A binder for this site has to cover greasy side chains while accommodating the charges around them, which are costly to strip of water unless they find partners. The target is a DUF403 domain-containing protein from an unclassified Aureimonas, possibly a single domain of it, and the binder is a nanobody (VHH).

Target sequence: MTKVMEFAAERDLLHRVHTDLAVARTTNDYDGIKEAVDDLEMIVQHTSFPLLRHRAQGLIARAFDPHDS

Starting nanobody: QVQLVESGGGSVQAGGSLRLSCAASGSTISTYTMAWFRQAPGKGREGVAVINGFKFYGDAVKGRFTISQDNAKNTLYLQMNSLKPEDTAMYYCAASRRAILTSRGFEAGRYDYWGQGTQVTVSS

Predicted starting complex, target first:
Amino acid sequence: MTKVMEFAAERDLLHRVHTDLAVARTTNDYDGIKEAVDDLEMIVQHTSFPLLRHRAQGLIARAFDPHDS
Amino acid sequence: QVQLVESGGGSVQAGGSLRLSCAASGSTISTYTMAWFRQAPGKGREGVAVINGFKFYGDAVKGRFTISQDNAKNTLYLQMNSLKPEDTAMYYCAASRRAILTSRGFEAGRYDYWGQGTQVTVSS
């Protein structure tokens, strides 16, 4: 079913962007953080799944917050 | 490491269609951002289409070209319809480990793995 495959593909894509963001944050890669935020904004704009939109928005909101280390 | 091999290029008259294939080995393409690029003689390498959960197209090919992938066959495709002489170029398959969802996906420098290319020639 196309809808189920779309959700899984978009969820996996969001996970990959989240991972890229986490790496950029822990390595103090400011340009990498900006690029990840731009990618998250594209997910927010294009996804038809409210759960994924909300997760992406949350990541954007905290992307430049002080990290644990 | 992923290895990429393009095929399906050839000569066709304007208005015709071709389907390019990019067979991948060494890694599964579902974990990559995949793209098609093209380069006409004397011109820079131009991004054509990108797939990574979403599909994005360059303005010159929107509505005529379709990017797709078959994960079971580990193969990327480019369906090219309504071909024009200005589509004549060497077409390249490219892959990046990064998720790229913006216009940066059309920047060749973002891609680490490349095929050797397949020639497409469109005559009027």

Numbering runs sequentially along each chain, without an antibody scheme. Every structure and binding outcome here comes from prediction, and none from measurement.

The largely helical site offers nonpolar L13, V17, M42 and I43 among acidic E10, D20, E35, D38 and D39 and basic R16. At the start, the binder's F54, F56 and L101 cover nonpolar surface, while its R98, R104 and R110 pair with acids. Each mutant is compared with the baseline, the best design so far.

## Mutant 1: Y32W, F56T, L101F

Q: What follows from Y32W, F56T and L101F, one in each CDR loop?

A: The modelled interaction gets weaker. Binder F56 had rested on target M42, and L101 on L13, D39, M42 and I43, while Y32 only grazed R16. The mutant cannot be placed reliably, and no one substitution can be blamed.

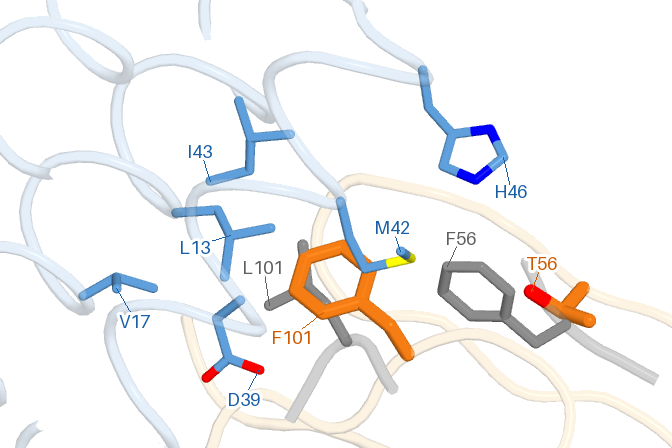
L101F and F56T are shown near target L13, D39, M42 and I43, with old side chains gray, new ones orange and target residues blue. Each close-up shows one of several predicted models, with close polar atoms joined by dashes; the text goes by what most predictions agree on, which may be fewer bonds.

## Mutant 2: S96Q

Q: How does S96Q, in CDR3, fare?

A: It comes out ahead in the prediction and becomes the baseline. Serine and the longer glutamine both only brush target R16, so the contacts leave the gain unexplained.

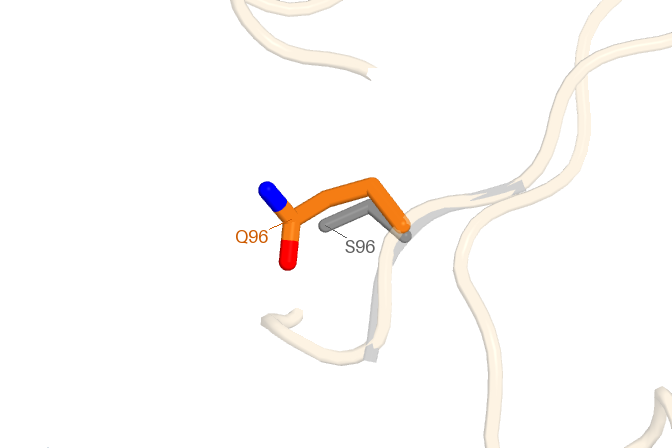
S96Q is shown with no target residue near enough to draw.

## Mutant 3: N52D

Q: What does N52D do in CDR2?

A: It brings a predicted gain and is kept. Aspartate lies against target L13 as asparagine did, and adds a salt bridge to R16. Supplying a complementary charge with almost no change in shape is the likely benefit. Binder T102 also picks up contact with target M42.

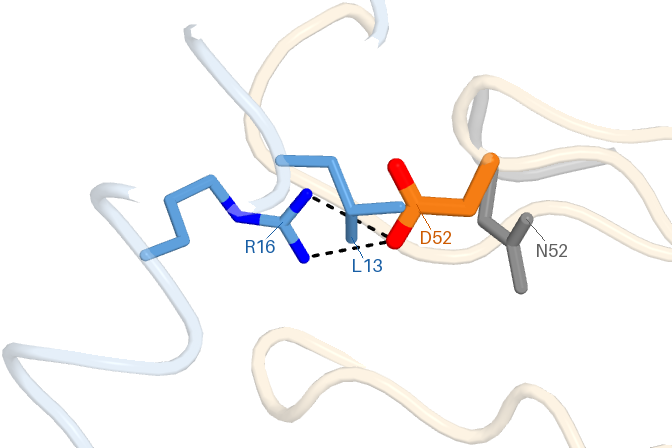
N52D is shown beside target L13 and R16.

## Mutant 4: G53W, R98W, L101M

Q: What happens when G53W, R98W and L101M are combined?

A: The result is a much poorer predicted binder, with no dependable pose. Binder G53 had skimmed target A9, E10 and L13, and R98 by now only skimmed R16, D20 and G32. Tryptophan may be too bulky at either position, but the effects cannot be separated from each other or from replacing the well-packed L101.

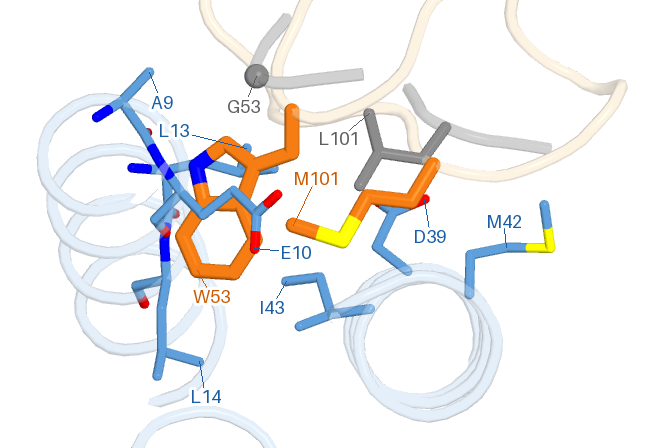
G53W and L101M are overlaid on the earlier design's pose, near target A9, E10, L13, M42 and I43.

## Mutant 5: R98S

Q: What is the effect of R98S in CDR3?

A: The prediction is essentially unchanged, so R98 stays. Serine touches target R16 and D20 lightly, much as arginine did. The arginine's starting salt bridges are already absent from this baseline, which may be why its charge is not missed.

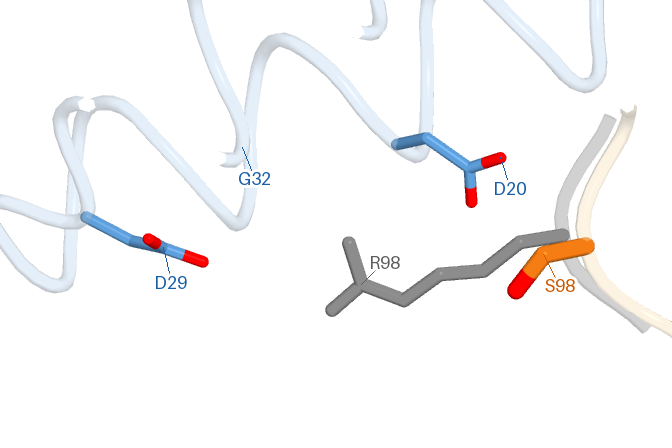
R98S is shown near target D20, D29 and G32.

## Mutant 6: D52Y

Q: How does the binder respond to D52Y in CDR2?

A: The modelled interaction gets far weaker, and no trustworthy pose emerges. Tyrosine cannot replace aspartate's salt bridge to target R16. Since neutral asparagine was tolerated here, lost charge is probably only part of the cause, and the ring may also crowd L13.

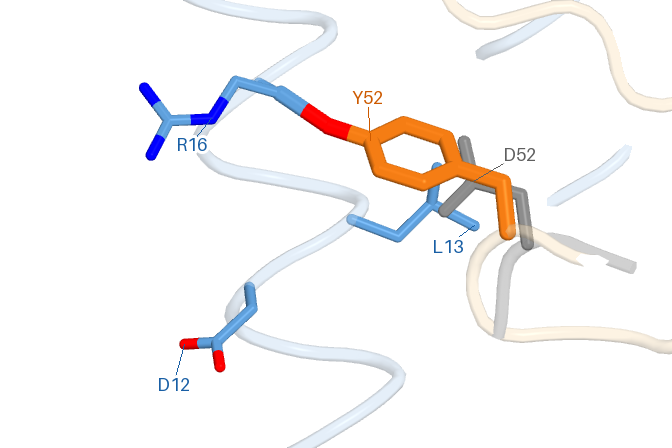
D52Y is shown with target D12, L13 and R16.

## Mutant 7: L101M

Q: What does L101M do by itself in CDR3?

A: It finishes level in the prediction, and leucine is retained. Methionine keeps the backbone hydrogen bond to target D39 and the packing on L13 and M42, though no longer on D39 or I43. Binder F54 gains contact with M42. A flexible nonpolar chain seems acceptable here, which points to the tryptophans as the likelier trouble in mutant 4.

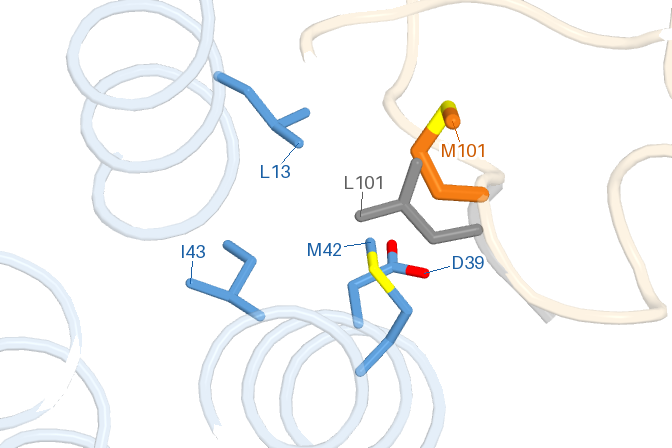
L101M is shown among target L13, D39, M42 and I43.

## Mutant 8: Y32W, R97H, A99Y

Q: What comes of Y32W in CDR1 with R97H and A99Y in CDR3?

A: There is a large predicted loss. Binder Y99 spreads over target L13, R16, V17, D20 and D39, which alanine only grazed, and hydrogen-bonds to D20. R98 also bridges to D20, while W32 finds no lasting contact.

Meanwhile, target R16 loses its salt bridge with binder D52 and its hydrogen bond to the backbone at 97. Binder L101 loses its hold on target M42 and its hydrogen bond to D39. The new contacts may come at the expense of more useful ones.

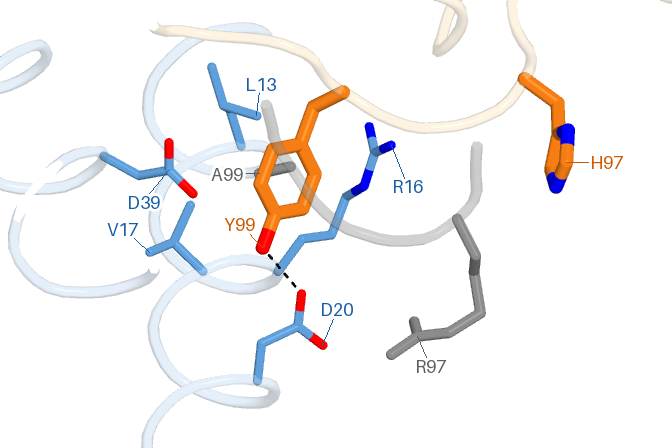
A99Y and R97H are shown with target L13, R16, V17, D20 and D39.

## Mutant 9: Y32G, D52P, I100L

Q: Where do Y32G, D52P and I100L leave the design?

A: It falls far behind in the prediction and has no reliable pose. Binder Y32 and I100 had only slight contact with target R16 and D39, respectively, whereas D52 formed a salt bridge to R16. Proline removes that charge and restricts the backbone, making it a suspect, though glycine at 32 could also loosen CDR1.

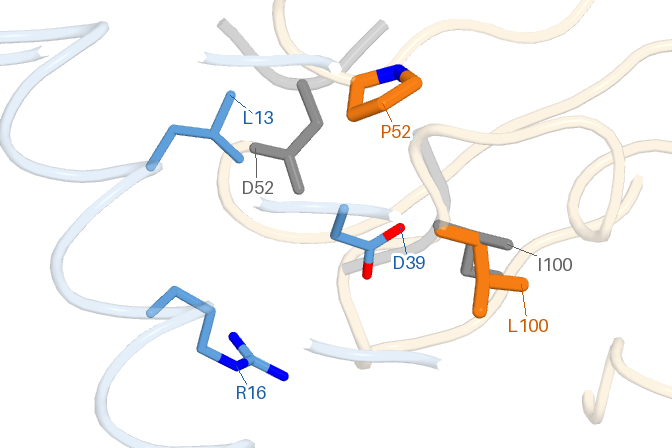
D52P and I100L are shown near target L13, R16 and D39.

## Mutant 10: L101Y

Q: What about L101Y in CDR3?

A: This is a poorer predicted binder. Of leucine's contacts, tyrosine keeps only target M42, giving up L13, I43 and D39, including the backbone hydrogen bond. Neighboring binder T102 also loses D38 and M42. Given that methionine was tolerated, the broad, rigid ring probably fits this spot badly.

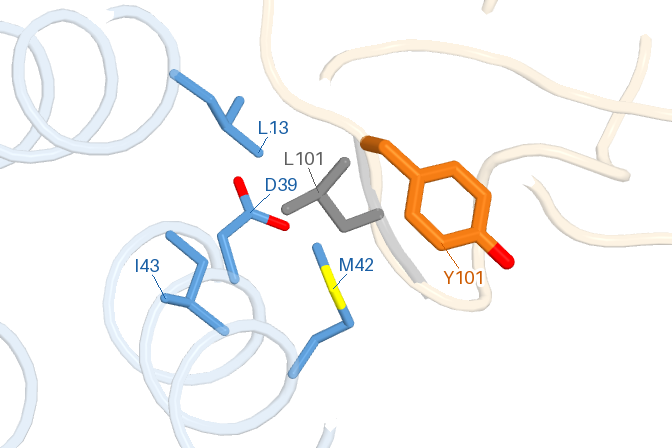
L101Y is shown among target L13, D39, M42 and I43.

## Mutant 11: F54N, T102Y

Q: How do F54N in CDR2 and T102Y in CDR3 fare together?

A: The modelled interaction weakens sharply, leaving the pose uncertain. Binder F54 had covered target E10, L13, I43, H46 and T47, a surface that small, polar asparagine is unlikely to span. Tyrosine adds bulk where T102 met target D38 and M42. Either substitution could be responsible.

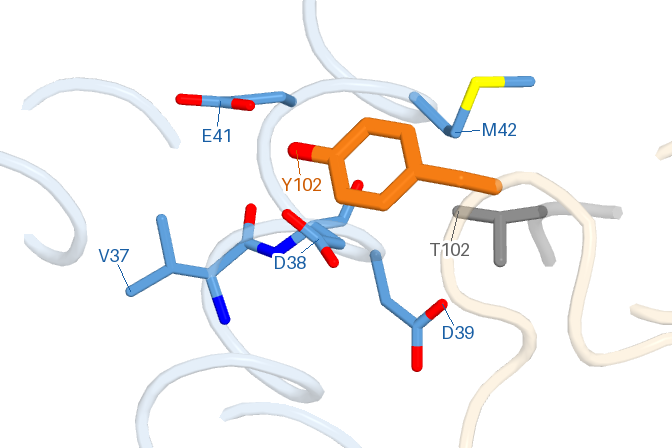
T102Y is overlaid on the earlier design's pose, beside target D38, D39 and M42.

## Mutant 12: G53A, I100L

Q: What results from G53A in CDR2 with I100L in CDR3?

A: The predicted gain is large, and both enter the baseline. Binder A53 packs against target A9, E10 and L13, which glycine scarcely reached, while L100 brushes D39 as isoleucine did. Elsewhere, binder R98 gains packing and a salt bridge with target D20, and R104 loses its bridge to D39. A methyl group filling a small gap is a plausible explanation, but neither substitution is tested alone.

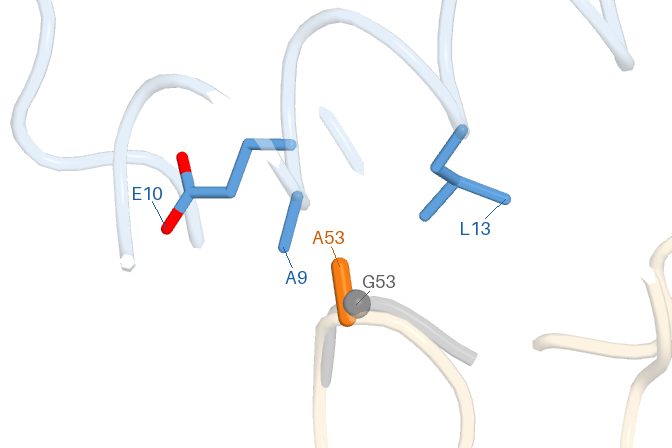
G53A is shown with target A9, E10 and L13.

## Mutant 13: T31A

Q: What does T31A change in CDR1?

A: It makes no real predicted difference, and T31 stays. The hydrogen bond to target R16 comes from the binder's backbone, so alanine makes it too.

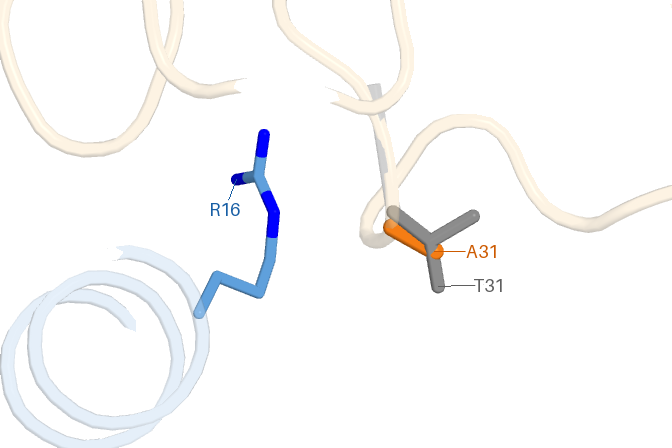
T31A is shown beside target R16.

## Mutant 14: A99P

Q: How does A99P play out in CDR3?

A: The prediction holds steady, so the baseline stands. Proline's nonpolar ring settles on target L13, R16 and V17, which alanine only skimmed. Binder D52 regains packing on L13, but R98 stops packing on D20, and these shifts may offset one another.

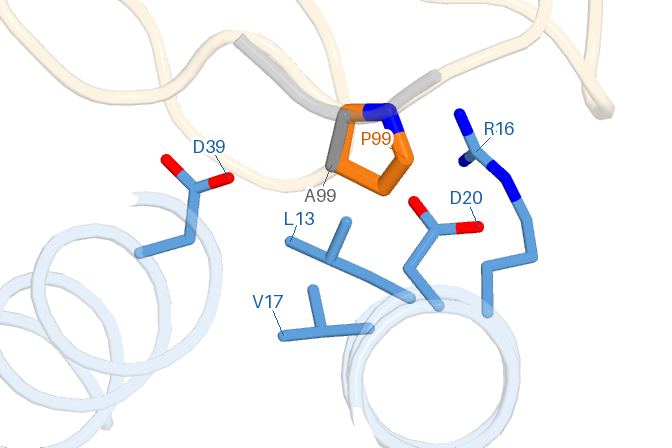
A99P is shown with target L13, R16, V17, D20 and D39.

## Mutant 15: F54I

Q: What is the outcome of F54I in CDR2?

A: It comes out far behind in the prediction. Isoleucine keeps target H46 but loses E10, L13, I43 and T47, and binder T31 loses its hydrogen bond to R16. Being nonpolar is apparently not enough here: the reach and flat face of phenylalanine seem to matter.

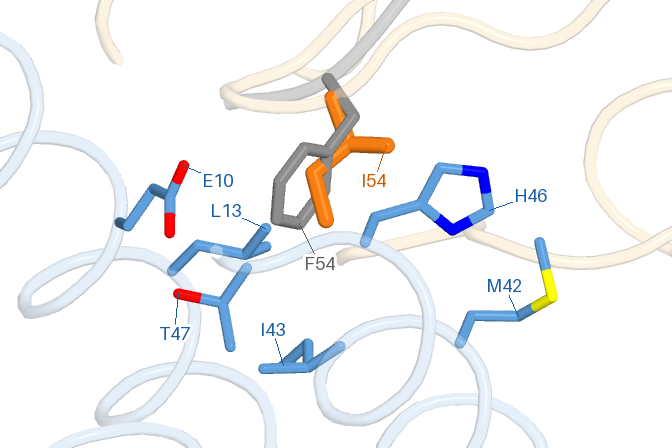
F54I is shown with target E10, L13, I43, H46 and T47.

## Mutant 16: Q96S, A99P, T102S

Q: What do Q96S, A99P and T102S do together in CDR3?

A: They give a better predicted binder and are carried forward. Binder P99 again packs on target L13, R16 and V17, and S102 only grazes D38 and M42, where threonine packed. Position 96, back to serine, has no stable contact before or after.

Binder D52 regains packing on target L13, R104 trades its salt bridge with D38 for one with D39, and R97 loses its backbone hydrogen bond to R16. Since A99P alone was neutral, the gain seems to need one or both of the others, but the contacts do not show why.

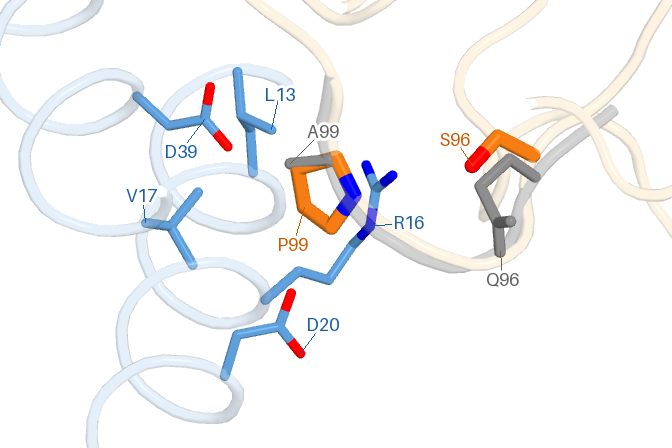
A99P and Q96S are shown with target L13, R16, V17, D20 and D39.

## Mutant 17: S30P

Q: What effect does S30P have in CDR1?

A: The modelled interaction is about as strong as before, and S30 remains. Both residues just brush target R16. Binder T31 loses its backbone hydrogen bond to R16, suggesting that this bond is dispensable here.

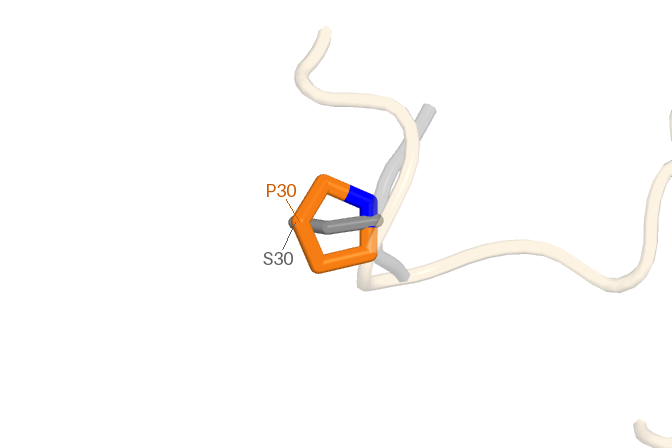
S30P is shown with no target residue within drawing range.

## Mutant 18: S30Y, R104A, R110V

Q: What follows from S30Y in CDR1 with R104A and R110V in CDR3?

A: The predicted loss is large, and the baseline stands. Binder Y30 packs on and hydrogen-bonds to target D12, and R98 gains a salt bridge to E35. However, A104 and V110 make no lasting contact, whereas R104 had gripped target E35 and bridged to D39, and R110 had bridged to E35. Losing these charge pairs probably outweighs the additions, though no substitution is isolated.

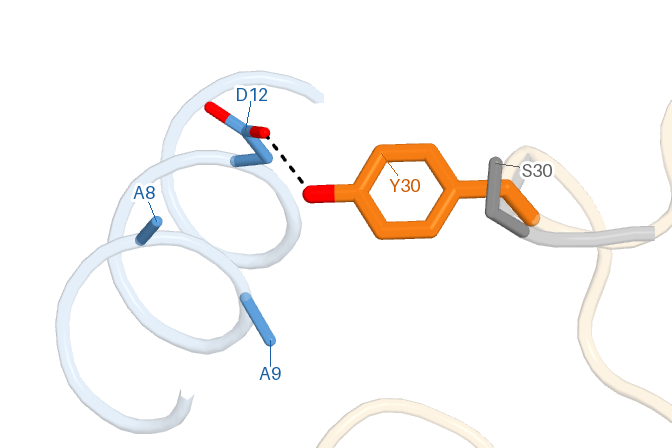
S30Y is shown near target A8, A9 and D12.

## The resulting design

Mutant 16 is the best overall, a far better predicted binder than the start, with a confidently modelled interface. It carries N52D, G53A, A99P, I100L and T102S.

Final nanobody: QVQLVESGGGSVQAGGSLRLSCAASGSTISTYTMAWFRQAPGKGREGVAVIDAFKFYGDAVKGRFTISQDNAKNTLYLQMNSLKPEDTAMYYCAASRRPLLSSRGFEAGRYDYWGQGTQVTVSS

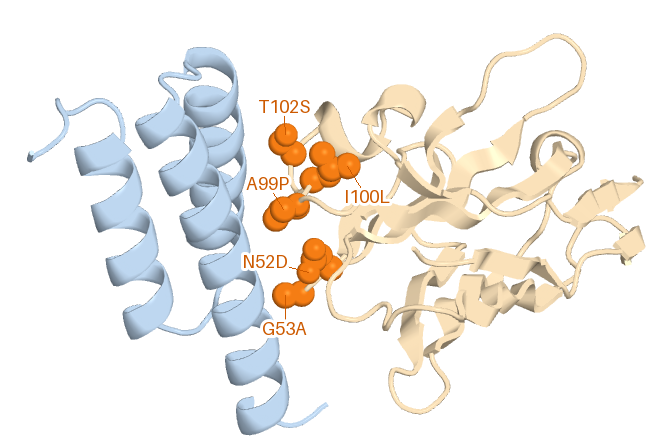
The final complex is shown with the target pale blue, the binder pale orange and side chains that differ from the start as orange spheres.

## What this target wants

The predictions favor a closely fitted nonpolar center. Binder position 54 wants phenylalanine across target L13, I43 and H46, with F56 alongside on M42 and H46. Position 101 suits leucine or methionine, with its backbone hydrogen-bonded to target D39. Compact residues fit nearby: alanine at 53 against target A9, E10 and L13, and alanine or proline at 99 by L13, R16 and V17.

Around that center, they favor complementary charges: aspartate at binder 52 for target R16 and, on evidence from a combined mutant, arginines at 104 and 110 for target E35 and D39. The side chains at binder 30, 31 and 98 appear more forgiving.

The predictions argue against tyrosine at 52 or 101 and against shrinking F54. Large aromatics at 53, 99 and 102 also deserve caution, though they were tried only in combinations. New contacts are poor evidence of progress when established packing and charge pairs are given up to make them.